User: Which surface of this cupin type-2 domain-containing protein from Chiangmaivirus does the minibinder cover?

Target: MTMVLKDITLDDLHLDELLFHPYPYEQQMVKYITMDGRQMTPSNAEEVLKVKMFGTIKIEGMEKISKKVFDALKQFSHDGPVTCHVFIAAENAPSFPDHTDPDGVLIYVVDGVKNMFVDGKFITLNAGQSVFIPPGTPHRAVNYSASVMMSVGFEKFIVEKL

Starting binder: REMSFEEKAAVALRLFAATRVRDRKVSREIQKIAEKIFKEKEENGMSDEEMGKKLLKKVLKFLKKNGLDDLLEEFKKLLKKHGLLGDDDFDFR

Folding the sequences together gives this model.
Amino acid sequence: MTMVLKDITLDDLHLDELLFHPYPYEQQMVKYITMDGRQMTPSNAEEVLKVKMFGTIKIEGMEKISKKVFDALKQFSHDGPVTCHVFIAAENAPSFPDHTDPDGVLIYVVDGVKNMFVDGKFITLNAGQSVFIPPGTPHRAVNYSASVMMSVGFEKFIVEKL
Amino acid sequence: REMSFEEKAAVALRLFAATRVRDRKVSREIQKIAEKIFKEKEENGMSDEEMGKKLLKKVLKFLKKNGLDDLLEEFKKLLKKHGLLGDDDFDFR
Repeated sequence: MTMVLKDITLDDLHLDELLFHPYPYEQQMVKYITMDGRQMTPSNAEEVLKVKMFGTIKIEGMEKISKKVFDALKQFSHDGPVTCHVFIAAENAPSFPDHTDPDGVLIYVVDGVKNMFVDGKFITLNAGQSVFIPPGTPHRAVNYSASVMMSVGFEKFIVEKL
Repeated sequence: REMSFEEKAAVALRLFAATRVRDRKVSREIQKIAEKIFKEKEENGMSDEEMGKKLLKKVLKFLKKNGLDDLLEEFKKLLKKHGLLGDDDFDFR
């Protein structure tokens, strides 16, 4: 199985429709990554304004929002949920500190340029490029410039964890 | 339901900064404008709506003064689409 995404554009993410509507905030689909690298869940867009401009916006569950994203994720043979989160970052926006995930993650850059450390190696992803990060691999993003990025998680069903 | 002016202003500026502003120097100047206004709000008791209007006004003026015409038109278009800016320049809702 080739772990790549292709041909997803900014328009396919419906950012305008989502971020200018109260529903995604009320449903806790919008997260904000603060300057100290922590995630918070604003109740509304005004809370995002009160926490400095430079934070990264995360939208969870893009596969439930965009049919094109949903259809693209069908290409992966995975015995479990395949989820997609979108990260919207201006230049110098904070990101999570170095971490690992128990699930494999496919990173796809929709717009701009994303810099990352993956297993201690510095990489640069331009729009249209992707990288697969195996489970347990240390990684972090570095926002030297503005970008919009998809993070596709290859997860386990919740009942398998009980 | 409909988001408030200040909510829309916050979203518009962040979305614009992340998806339209590619020049790092321009991005940093916009961030400086926002920081100054947040500090002014803390010191002067400015309402959220007043802060939102001032944020948009200052960014639009910055873009215009620096001849960043393509960015200026992109930001105005985004603001008009969401009811933040009327047909006249700097006519905030």

Expert: It covers a nonpolar stretch including the target's Leu19, Phe20, Leu49, Met53 and Phe54, bordered by the acidic Asp16, Glu46, Glu91 and Asp111. Every structure and change in binding here is predicted, not measured. Each design edits the best binder so far, called the template.

User: After A18L, R24A and R28G, is the binder predicted to bind more or less avidly?

Expert: Less avidly, it seems. Leu18, in helix 1, reaches more nonpolar target residues than alanine does, but both helix 2 arginines give up their salt bridges to the target's Glu91. That loss may outweigh the added packing.

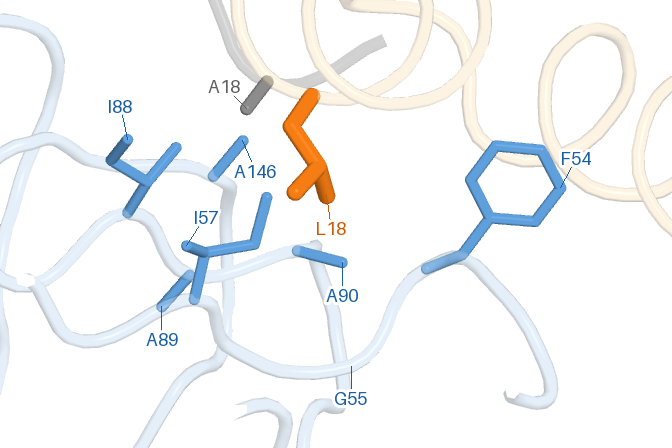
A18L beside the target's Phe54, Ile57 and Ile88, with the old side chain gray, the new one orange and target residues blue. Only one of the repeated predictions is pictured each time, with dashes for its possible hydrogen bonds; the text counts only contacts that most of the models share.

User: Give a predicted verdict on E7N, L13K and F38V: tighter, looser or the same?

Expert: Much looser, with no reliable placement of the binder. In the template, Glu7 rests against the target's Ala45 and Glu46, Leu13 meets Met53, and Phe38 grazes Leu49 and Met53. A charged lysine beside methionine could be costly, though any of these edits may be responsible.

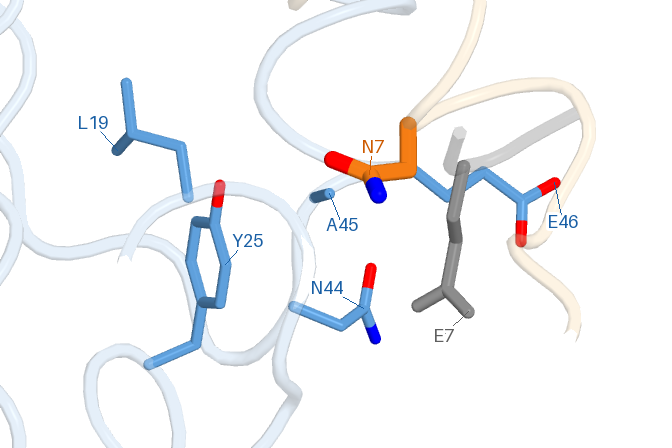
E7N, overlaid on the template's pose, near the target's Ala45 and Glu46.

User: Would the Q31R, E35D and F38Q variant be expected to bind less well than the template?

Expert: No, it is predicted to bind better, and becomes the template. Along helix 2, Arg31 keeps glutamine's contacts with the target's Phe54 and Glu91 and adds a backbone hydrogen bond to Asn92. Asp35 trades packing on Phe54 for a salt bridge with the target's Lys52. Gln38 hydrogen-bonds to the backbone of the target's Leu49, Val51 and Met53, which phenylalanine's ring cannot do. No single edit can take the credit.

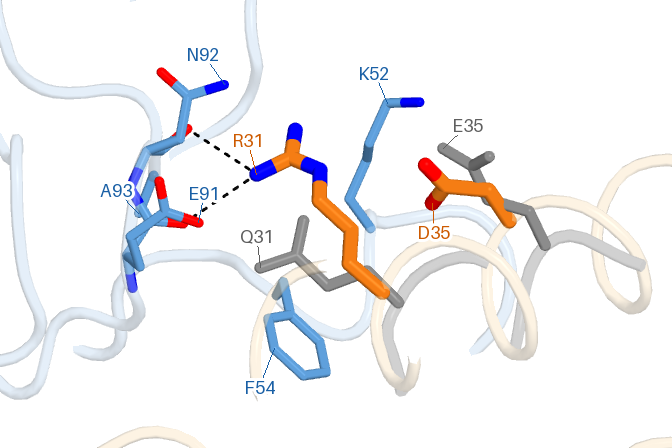
Q31R and E35D with the target's Lys52, Phe54, Glu91 and Asn92.

User: Where does H82N land relative to the template in predicted binding?

Expert: Below it. His82, in helix 4, hydrogen-bonds to the target's Asp16 and touches Phe20. Asparagine keeps only the Phe20 contact, perhaps being too short to serve both.

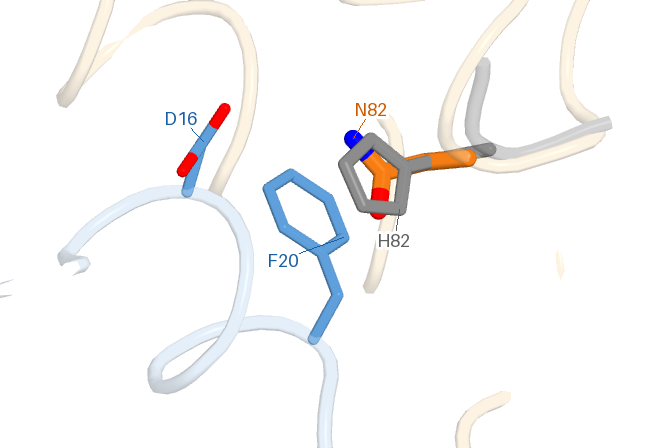
H82N beside the target's Asp16 and Phe20.

User: With M3E, R22Q and M51A, is modelled binding more or less avid?

Expert: Far less avid. Met3, before helix 1, lies against the target's Phe20 and Tyr25, which glutamate only brushes. Gln22 cannot keep arginine's salt bridge to the target's Asp111, and Ala51, in helix 3, falls short of Leu49. The losses probably add up.

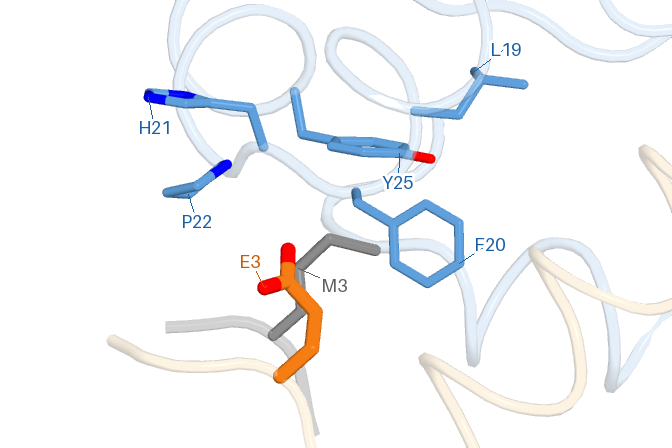
M3E near the target's Phe20, Pro22 and Tyr25.

User: What is the predicted verdict on L15I, R24L and R31K?

Expert: Much looser. The binder's Ile15 shifts from the target's Leu15 toward Leu19. Leu24 loses arginine's salt bridge to the target's Glu91 and hydrogen bond to the Tyr144 backbone. Lys31 stays on Phe54 but drops its backbone hydrogen bonds. Those polar losses are a plausible cause.

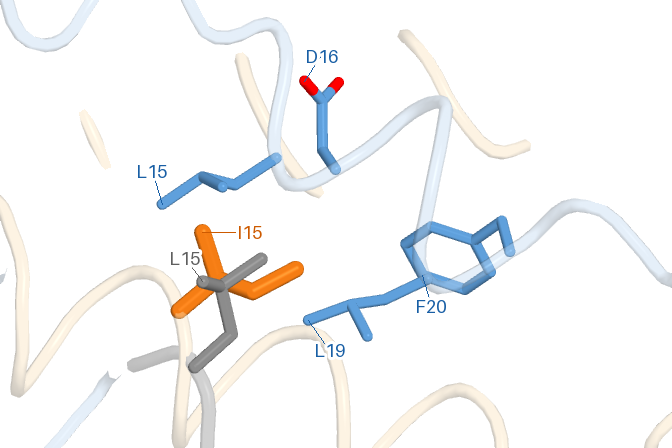
L15I among the target's Leu15, Asp16 and Leu19.

User: Would K8R, A34G and D35F be predicted to weaken binding?

Expert: Yes. Arg8 lies on the target's Phe20 as lysine does, but Gly34 scarcely reaches Met53, and Phe35 swaps the Lys52 salt bridge for simple contact. Glycine may also destabilize helix 2.

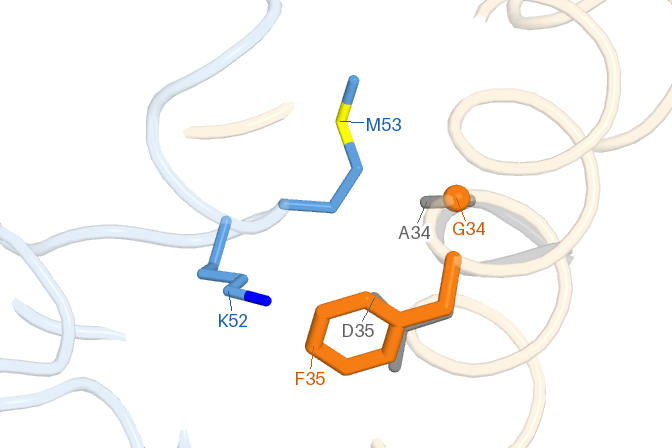
D35F and A34G beside the target's Lys52 and Met53.

User: Where do the predictions put R31Y?

Expert: Far below the template. Tyrosine only skims the target's Phe54 and loses arginine's hydrogen bonds to the Glu91 and Asn92 backbone. The binder's Arg14 also loses contacts. This lone edit suggests that a rigid ring fits poorly where a long, flexible side chain lies.

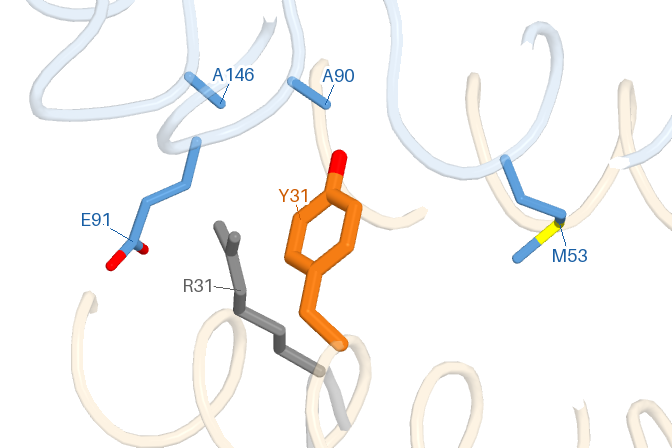
R31Y, with the template overlaid on the new pose, near the target's Met53, Ala90 and Glu91.

User: After V11E, R22F and I30V, is binding predicted to be more or less avid?

Expert: Much less avid, and no dependable pose emerges. In the template, Val11 sits against the target's Leu19 and Phe20, Arg22 pairs with Asp111, and Ile30 touches Phe54. Burying a charge at position 11 while removing a salt bridge could explain it.

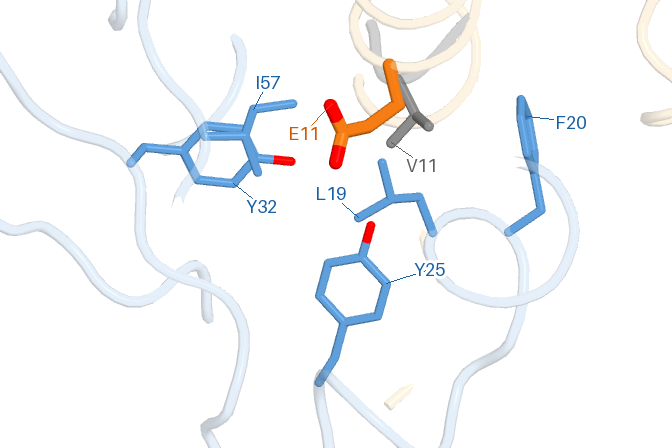
V11E, superimposed on the template's pose, near the target's Leu19, Phe20 and Tyr25.

User: Is D48Y computed to be tighter, looser or the same?

Expert: Tighter, so it becomes the template. Asp48, in helix 3, touches the target's Leu49, while tyrosine covers both Leu49 and Glu46. The gain probably comes from broader packing and from removing a negative charge near that glutamate.

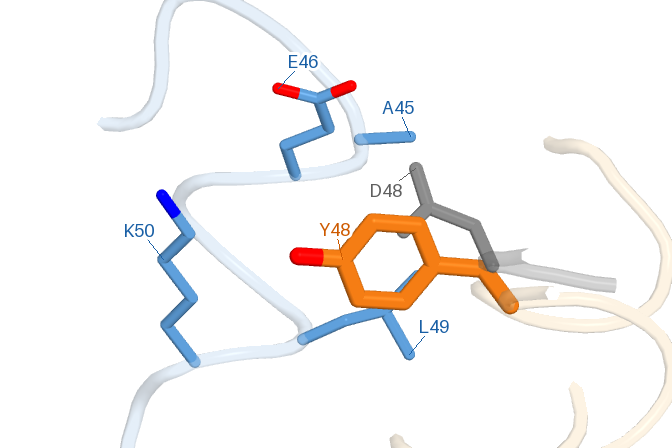
D48Y beside the target's Glu46 and Leu49.

User: Would the K8I, R24Y and S27N variant be expected to bind less well?

Expert: Yes, far less well, with its position left uncertain. The template's Lys8 rests on the target's Phe20, while Arg24 and Ser27 both make polar contacts with Glu91. Disturbing that pair is a likely cause, although the new contacts are unknown.

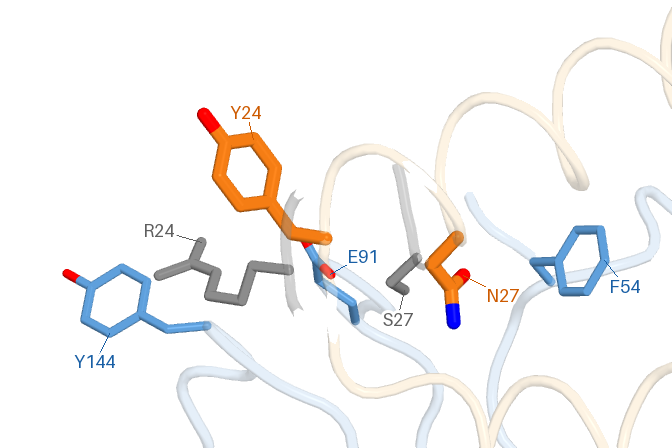
R24Y and S27N with the target's Phe54, Glu91 and Tyr144.

User: Where does the R24K, F62Y and R93N variant land in the predictions?

Expert: On par, so the template stays. Lys24 preserves arginine's links to the target's Glu91 and Tyr144 and adds a hydrogen bond to Ser145, though the binder's Arg28 loses its salt bridge. Positions 62 and 93 have no lasting target contact before or after. Keeping the positive charge may be why this position 24 edit is tolerated.

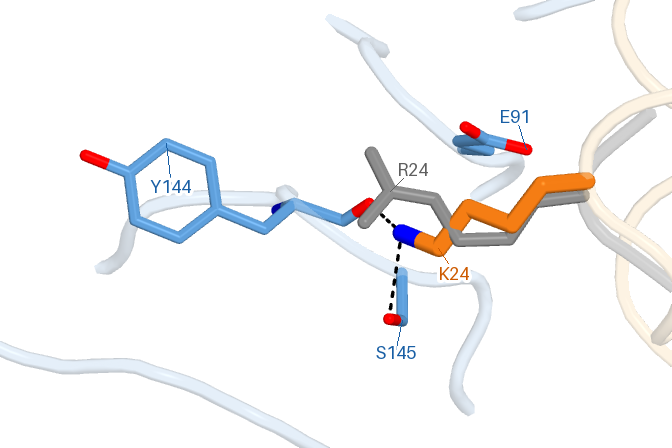
R24K with the target's Glu91, Tyr144 and Ser145.

User: Does A17M make the modelled binder more or less avid?

Expert: Much less avid. Both residues touch the target's Phe54 from helix 1, but with methionine the binder's Ala10 and Leu13 leave Met53, and Ser27 loses its hydrogen bond to Glu91. The extra bulk seems to displace its neighbors.

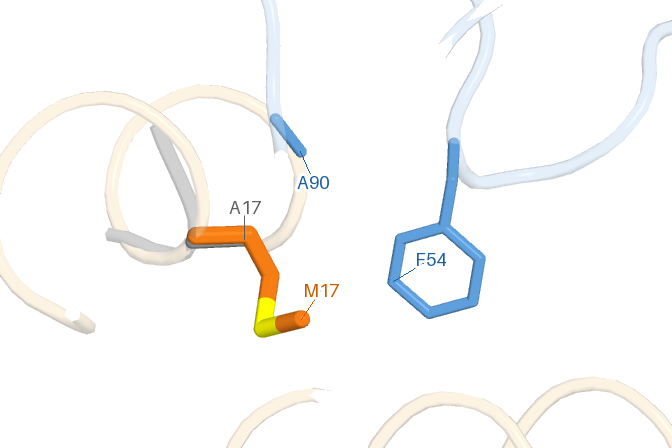
A17M beside the target's Phe54 and Ala90.

User: And the predicted verdict on A34V?

Expert: Looser. Valine adds the target's Phe54 to alanine's contact with Met53, but the binder's Gln38 loses its hold on Met53. Crowding is a plausible reason, and valine also suits helices less well.

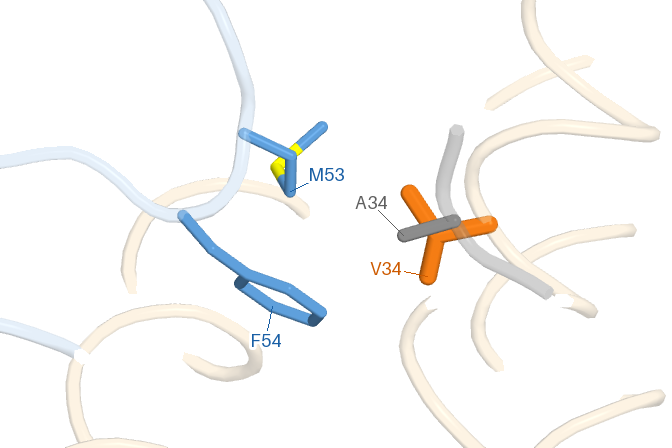
A34V against the target's Met53 and Phe54.

User: Would E6Q be predicted to bind less well than the template?

Expert: Yes, less well. Both side chains touch the target's Leu49 from helix 1. Farther away, the binder's Ala18 leaves Ile88 and Arg1 gains a hydrogen bond to Glu26. These contacts offer no clear explanation.

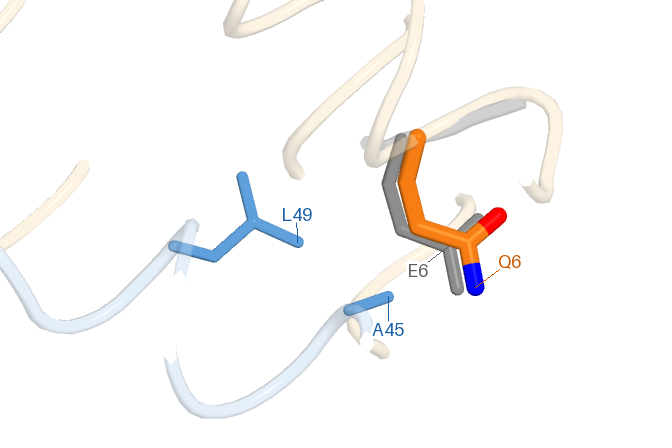
E6Q near the target's Ala45 and Leu49.

User: Which design is best overall?

Expert: The one carrying Q31R, E35D, F38Q and D48Y, predicted to bind far better than the start, with a confidently modelled interface.

Final binder: REMSFEEKAAVALRLFAATRVRDRKVSREIRKIADKIQKEKEENGMSYEEMGKKLLKKVLKFLKKNGLDDLLEEFKKLLKKHGLLGDDDFDFR

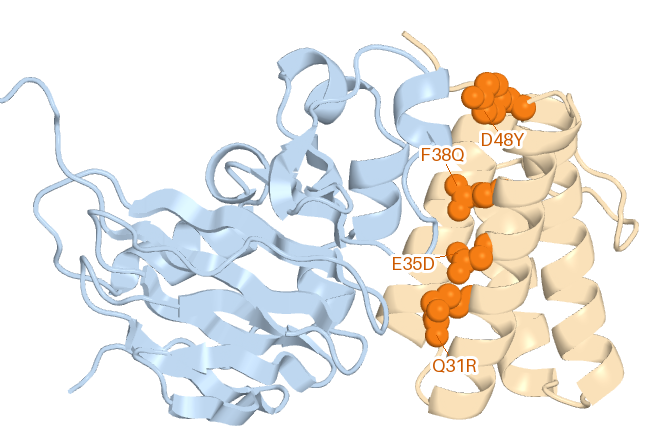
The final complex, with the target pale blue, the binder pale orange and side chains differing from the start as orange spheres.

User: What does this target want from a binder?

Expert: The predictions favor nonpolar binder residues over its nonpolar surface: Met3 and Val11 at Phe20, Leu13 at Met53, Ile30 at Phe54, and Tyr48 and Met51 at Leu49. Of these, only Tyr48 is supported by a lone edit. Alanine appears to be the best fit tried at binder positions 17 and 34.

They also favor polar partners, with the binder's Arg14 and Gln38 bonding to the target backbone around Val51, His82 to Asp16, Arg22 to Asp111, and arginine or lysine at position 24 to Glu91. Arginine is the preferred residue at 31, though in the final model it keeps only its Phe54 packing and sits near the like-charged Lys52, while Asp35's salt bridge is absent.

The predictions argue against extra bulk at 17 or 34, tyrosine at 31, asparagine at 82 and glutamine at 6. Less certainly, since those edits come in groups, they discourage putting charges on the nonpolar surface or stripping the positive charges that face Glu91 and Asp111.